Q: What is the target?

A: A bacterial Bro-N domain-containing protein, possibly just one domain of it. The binder is a nanobody.

Q: The target sequence is: MEQKLVVFQNKKIRRVMHNEEWWFSVVDVIEALTDSLKPRDYWYAMKIRVKSEDEVELSTICRQLKLESSDGKKYLTDCANTEGLFRIIQSIPSKKRKLNYQRSIKTFGI

The starting nanobody is: QVQLQESGGGLVQAGGSLRLSCAVSGSISSIRLVGWYRQAPGKQREFVASITVSDIIFYRDSVKGRFTISRDNAKNTVYLQMNSLKPEDTAVYYCNAFMRRPGSDGLGYEYWGQGTQVTVSS

The predicted pose of the binder on its target:
Amino acid sequence: MEQKLVVFQNKKIRRVMHNEEWWFSVVDVIEALTDSLKPRDYWYAMKIRVKSEDEVELSTICRQLKLESSDGKKYLTDCANTEGLFRIIQSIPSKKRKLNYQRSIKTFGI
Amino acid sequence: QVQLQESGGGLVQAGGSLRLSCAVSGSISSIRLVGWYRQAPGKQREFVASITVSDIIFYRDSVKGRFTISRDNAKNTVYLQMNSLKPEDTAVYYCNAFMRRPGSDGLGYEYWGQGTQVTVSS
Repeated sequence: MEQKLVVFQNKKIRRVMHNEEWWFSVVDVIEALTDSLKPRDYWYAMKIRVKSEDEVELSTICRQLKLESSDGKKYLTDCANTEGLFRIIQSIPSKKRKLNYQRSIKTFGI
Repeated sequence: QVQLQESGGGLVQAGGSLRLSCAVSGSISSIRLVGWYRQAPGKQREFVASITVSDIIFYRDSVKGRFTISRDNAKNTVYLQMNSLKPEDTAVYYCNAFMRRPGSDGLGYEYWGQGTQVTVSS
């Protein structure tokens, strides 16, 4: 399975073709949209907070797909299609939420 | 197995402070996140605060600026400093831990403490 990259906010976003559509690494998108130096932990905590506060399980809009990381090994990674990414982006607390949404449409909204 | 023991609850007047402690023991290297929840009688348990192993912190909006979550890795203890307490903060406070799931982004297994009572009188 060929894994390809997209550039978003000067960050590389991993993606994979699955069931005839692109699925994007959620952690890579979070890294690009937040100032967090620990985007995997940010995503983990965010899933727990959103479930607790909104009764929404963000994992249900994700699919775990194996993606290659910087060490050359493949790991099960939460991925989302375009629709799922927009739902996740809306849950990120940020004063730039509208701008982040608009930029995401230009990159992922094809 | 992970065991969580809360302490530091009690009776306090409005405007006062308490510090809750969550002592963590057992397979602690597998813990990814520790959180605090609270439940008042007849109400649903609600999120209060959480801290990850990399110090990512989230708070419930109603406690921001009054409560501070922190940890002491040498003592394997997570703290909740509660300042400017209000009668609405009265609840049983529970410590919770989520474990890492190796090789994936999935949520791991979770553990709960038995709770500590906080009572804020007006």

Where is the site?

A: Mainly on the helical stretch from target Arg40 to Glu53, with nearby loop and strand residues. Numbering is sequential along each chain. All structures and binding effects here are computed estimates, untested by experiment.

Q: What does the first trial, I56F, G103D and L107G, do?

A: It is expected to reduce affinity sharply. In CDR2, Ile56 lay against target Asp41 and Tyr42. In CDR3, Gly103 hydrogen-bonded backbone to backbone with target Leu76, and Leu107 rested on target Tyr44, Lys47 and Ile48. The variant has no reliable pose, perhaps partly because glycine cannot replace leucine's hydrophobic surface.

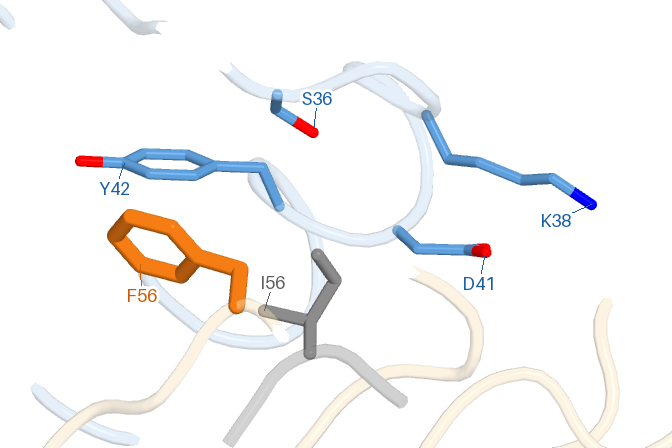
I56F beside target Lys38, Asp41 and Tyr42, with the old side chain gray, the new orange and target residues blue. These views use one predicted model apiece and draw its polar contacts as dashes; only those that persist from model to model count as bonds in the text.

Q: And L33F with F58E?

A: The pair is far inferior by the score, with no dependable placement. Leu33 in CDR1 contacted target Ala45 and Ile48, while Phe58 in CDR2 covered target Tyr42, Ala45, Met46 and Arg49. Glutamate plausibly suits that largely nonpolar patch poorly.

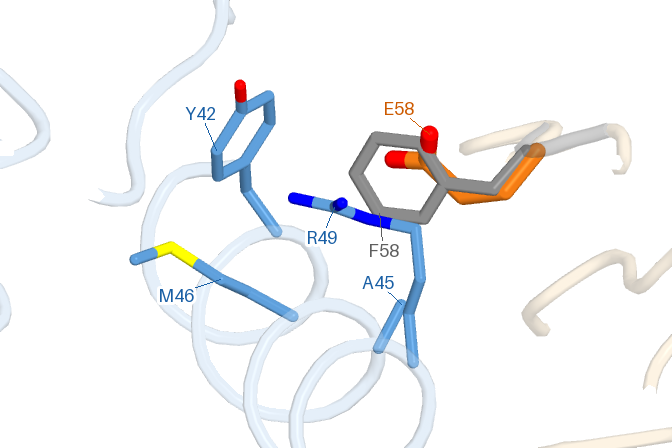
F58E overlaid on the earlier pose, near target Tyr42, Ala45, Met46 and Arg49.

Q: How about V53S and G106R?

A: They are expected to enhance affinity, and become the working design. CDR2 position 53 grazes target Asp41 before and after. In CDR3, Arg106 brushes target Tyr44 and Gln64, as glycine did, but no longer Lys47. Framework Phe47 gains contact with target Glu53, while binder Asp105 loses its backbone bond to target Leu76. These shifts do not clearly explain the gain.

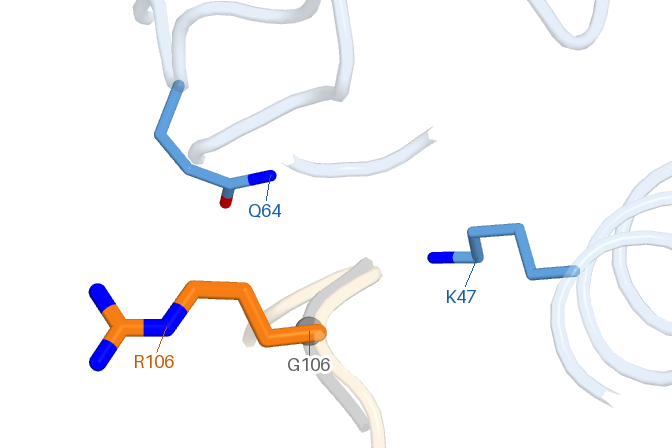
G106R near target Lys47 and Gln64.

Q: What about R32Y, F58M and L107T?

A: Expected affinity falls steeply, and the pose becomes uncertain. Arg32 in CDR1 formed a salt bridge with target Asp41 and leaned on Tyr44. Tyrosine lacks that charge, and the other mutations alter the hydrophobic contacts Phe58 and Leu107, so blame cannot be apportioned.

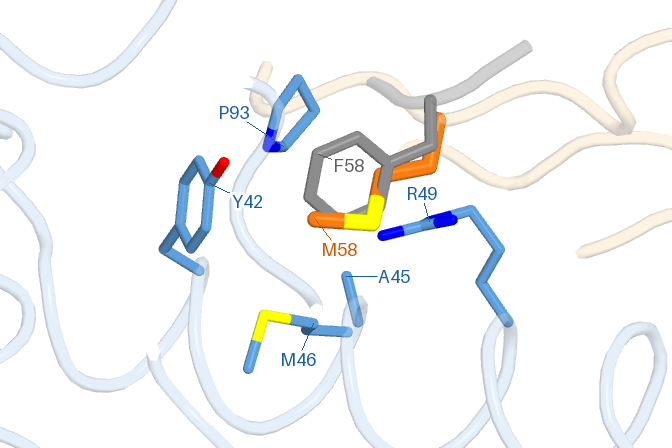
F58M near target Tyr42, Ala45, Met46 and Arg49.

Q: S53D, S54Y and D105T?

A: This trial is much inferior by the score and yields no trustworthy pose. Ser54 in CDR2 touched target Lys38 and hydrogen-bonded to Asp41. Asp105 in CDR3 paired with target Arg40 and made hydrogen bonds involving Lys47 and Asp78. Threonine cannot keep the salt bridge, and binder Asp53 might repel target Asp41.

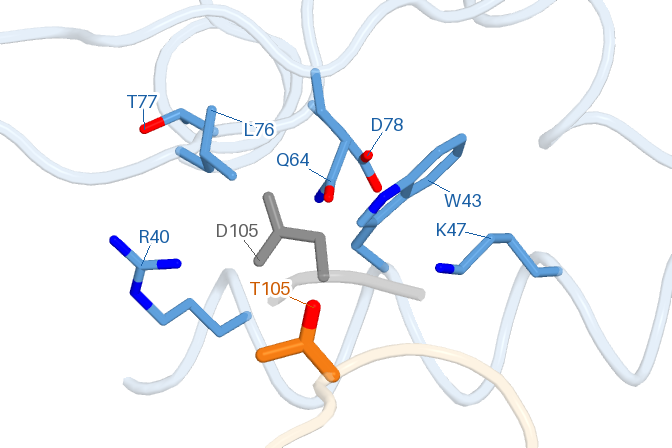
D105T near target Arg40, Lys47 and Asp78.

Q: What follows from T52L, F58G and D105V?

A: A large expected reduction in affinity, without a settled pose. Thr52 in CDR2 hydrogen-bonded to target Asp41, which leucine's side chain cannot do. The Phe58 ring and Asp105 charge also disappear, and any of these losses could matter.

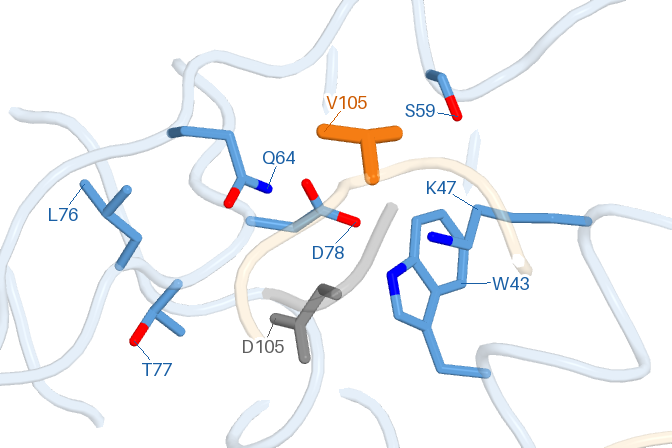
D105V overlaid on the earlier pose, near target Lys47, Leu76 and Asp78.

Q: And S50G with R106S?

A: By the score they are far inferior, with no reliable placement. Ser50 in CDR2 had no persistent target contact, and Arg106 only skimmed target Tyr44 and Gln64, so the contacts leave this unexplained.

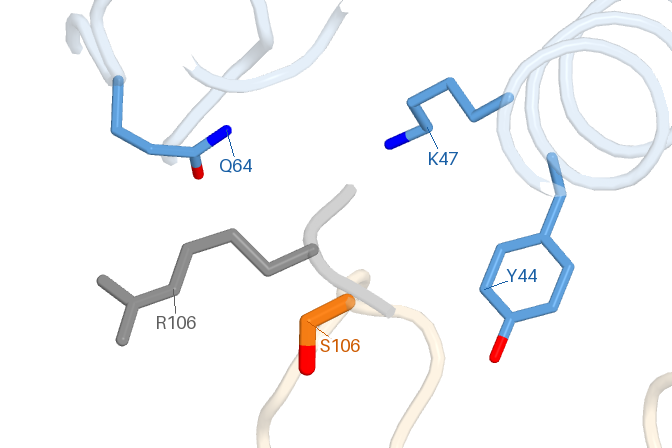
R106S overlaid on the earlier pose, near target Tyr44, Lys47 and Gln64.

Q: How do R106K and L107P fare?

A: They are expected to reduce affinity greatly. Lys106 still grazes target Tyr44 but loses Gln64. Pro107 keeps target Tyr44 but gives up leucine's contacts with Lys47 and Ile48, probably because its ring has less reach and constrains the loop.

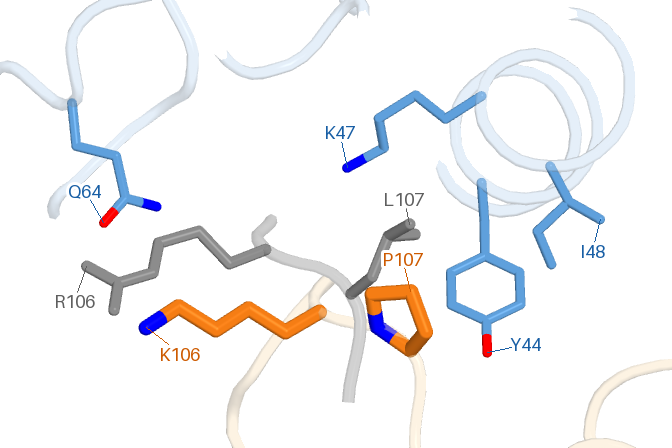
L107P and R106K near target Tyr44, Lys47, Ile48 and Gln64.

Q: R32F and L107S?

A: The variant is far inferior by the score, and its position is uncertain. Phenylalanine cannot form a salt bridge with target Asp41, and small, polar serine seems a poor cover for target Tyr44 and Ile48.

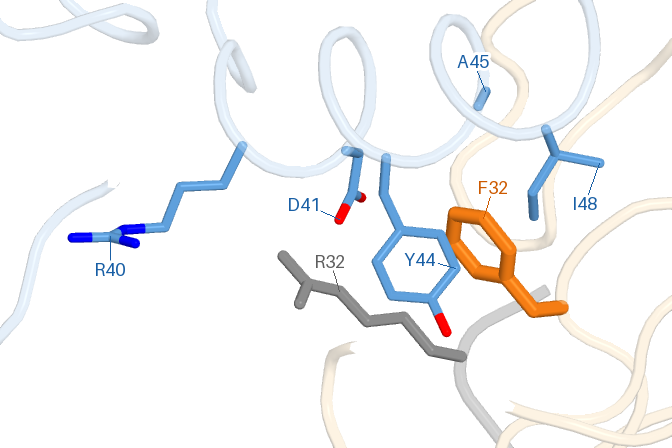
R32F near target Asp41 and Tyr44.

Q: What do T52N, F58G and G103Y do?

A: Expected affinity drops heavily, with no credible pose. Asparagine changes the geometry of the group bonding to target Asp41, glycine removes the ring beside target Tyr42, and tyrosine adds bulk where Gly103 now only grazes target Leu76.

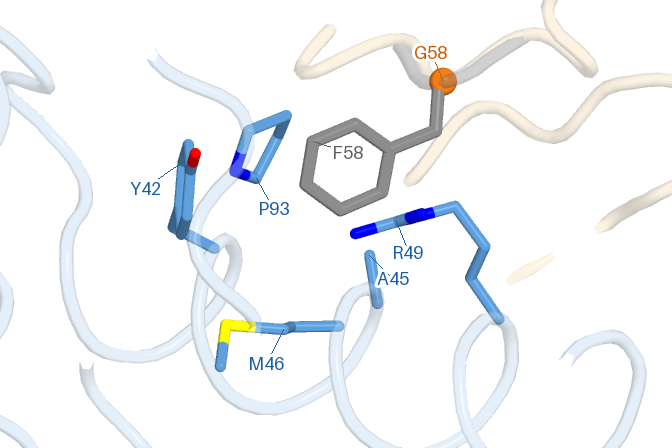
F58G overlaid on the earlier pose, near target Tyr42, Ala45, Met46 and Arg49.

Q: Next, S50T, F58L and R106S?

A: They come out far inferior by the score. Leu58 retains target Arg49 but loses Tyr42, Ala45 and Met46. Thr50 brushes target Ile48, Ser106 hydrogen-bonds to target Gln64, and contacts shift around binder Arg32, Leu33, Phe47 and Phe98. The new bonds apparently cannot make up for the lost packing.

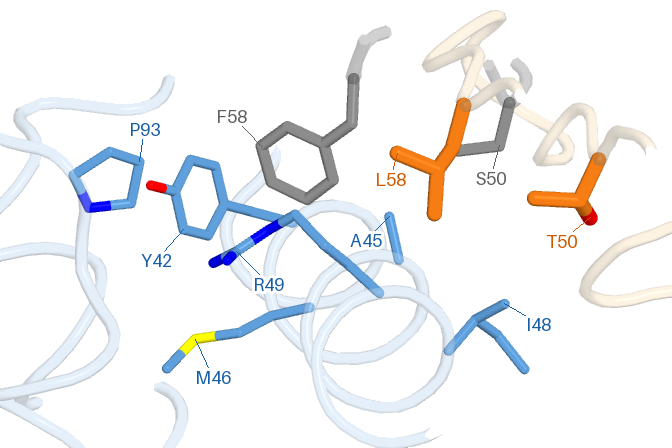
F58L and S50T near target Tyr42, Ala45, Met46, Ile48 and Arg49.

Q: What about F98L, D105N and G108L, all in CDR3?

A: A severe reduction in affinity is expected, and no pose is dependable. Phe98 lay on target Tyr44 and Ile48, and the Gly108 backbone bonded to Tyr44, where leucine might crowd the loop. Asparagine resembles Asp105 in shape but lacks the charge that pairs with target Arg40.

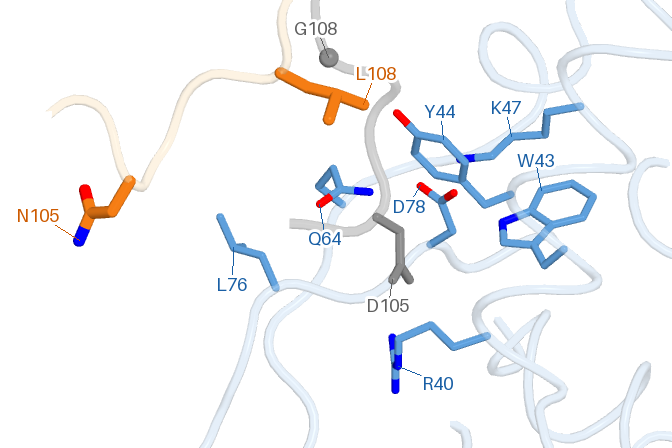
D105N and G108L overlaid on the earlier pose, near target Arg40, Tyr44, Lys47 and Asp78.

Q: R32Q with F98T?

A: That is inferior by the score. Gln32 still contacts target Tyr44, but trades the Asp41 salt bridge for a hydrogen bond. Thr98 keeps target Ile48 and loses Tyr44, which binder Leu33 also leaves. Both weaker charge pairing and thinner packing may contribute.

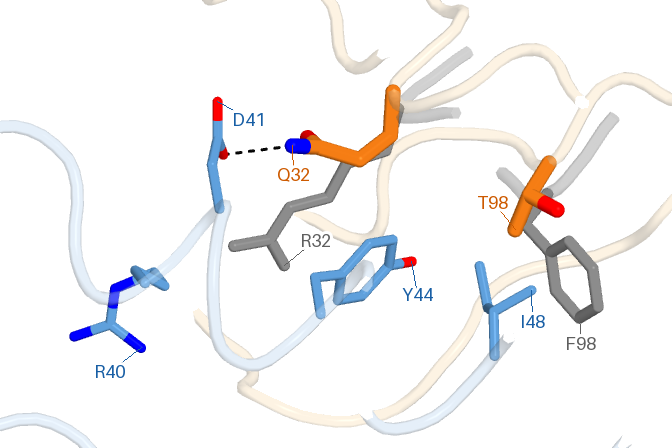
R32Q and F98T near target Asp41, Tyr44 and Ile48.

Q: And S54I with R106S?

A: They are expected to reduce affinity substantially, leaving the pose unresolved. Isoleucine puts a hydrophobic branch where serine sat by target Lys38 and bonded to Asp41. That is a plausible cause, though the loss of peripheral Arg106 cannot be separated from it.

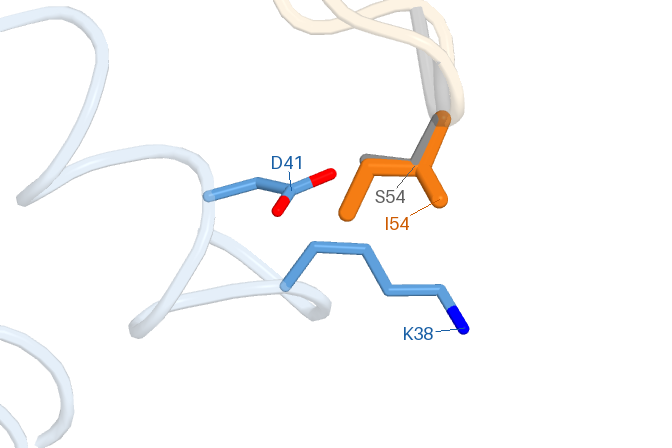
S54I overlaid on the earlier pose, near target Lys38 and Asp41.

Q: How do F98Y, M99T and R101S in CDR3 compare?

A: They are superior by the score and join the working design. Tyr98 preserves the aromatic contact with target Tyr44 and Ile48. Thr99 makes a backbone hydrogen bond to target Tyr44, which Met99 only brushed in the preceding working design. Position 101 has no lasting contact either way, and binder Tyr59 gains a backbone bond to target Arg49. The loop may be better seated, but no single mutation can take credit.

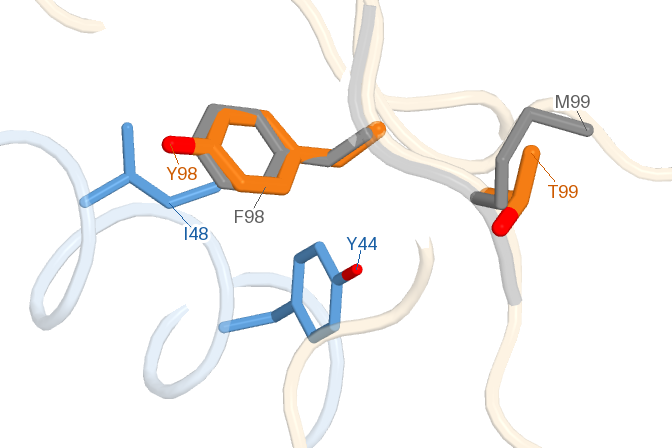
F98Y and M99T near target Tyr44 and Ile48.

Q: R32Y, Y98L and L107M?

A: Expected affinity is much lower, with no convincing placement. The charge facing target Asp41 goes, as does the ring on target Tyr44 and Ile48. Methionine keeps position 107 hydrophobic, but whether it would be tolerated alone is unknown.

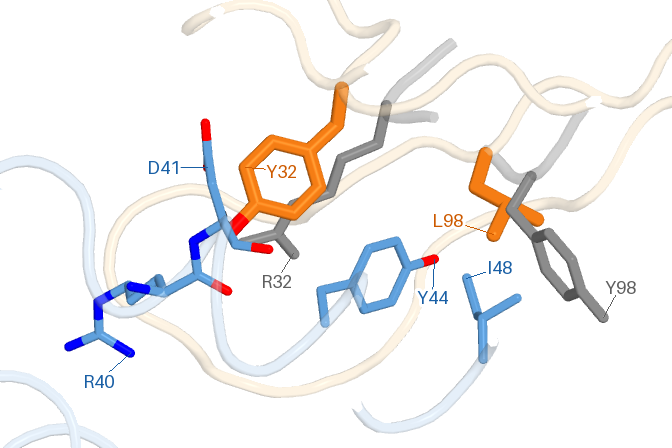
R32Y and Y98L near target Asp41, Tyr44 and Ile48.

Q: What of I28T, S104T and Y109E?

A: The score is essentially unchanged, so they are not kept. Positions 28 in CDR1 and 109 in CDR3 make no steady target contact before or after. CDR3 residue 104 skims target Gln64 and Leu76 as either serine or threonine.

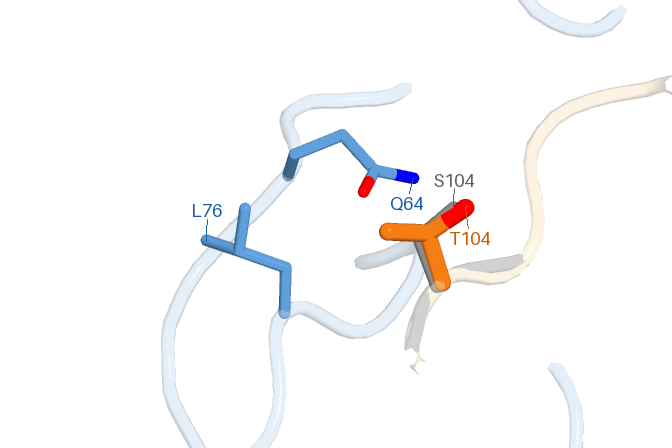
S104T near target Gln64 and Leu76.

Q: Which design is best overall?

A: The one carrying V53S, F98Y, M99T, R101S and G106R. It is superior to the start by the score, with a moderately confident predicted interface.

Its sequence is: QVQLQESGGGLVQAGGSLRLSCAVSGSISSIRLVGWYRQAPGKQREFVASITSSDIIFYRDSVKGRFTISRDNAKNTVYLQMNSLKPEDTAVYYCNAYTRSPGSDRLGYEYWGQGTQVTVSS

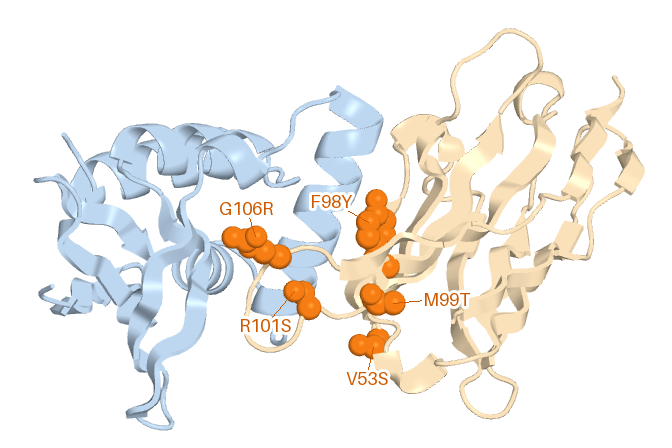
The final complex, with the target pale blue, the binder pale orange and side chains differing from the start as orange spheres.

Q: What does this target want from a binder?

A: The predictions favor hydrophobic cover along the helix. Binder Phe58 lies over target Tyr42, Ala45, Met46 and Arg49, with Ile56 alongside. Binder Leu33, Leu107 and an aromatic residue at 98 gather around target Tyr44 and Ile48, while the backbones of Thr99 and Gly108 bond to Tyr44.

They also favor matched polar partners: binder Arg32 and the small hydroxyl residues Thr52 and Ser54 for target Asp41, and binder Asp105 for target Arg40. In the final model, framework Asp61 also pairs with target Arg49.

Every trial changes several residues, so individual requirements remain inferences. With that caution, the predictions argue against shrinking positions 58 or 107, neutralizing 32 or 105, or putting bulky side chains at 52 or 54.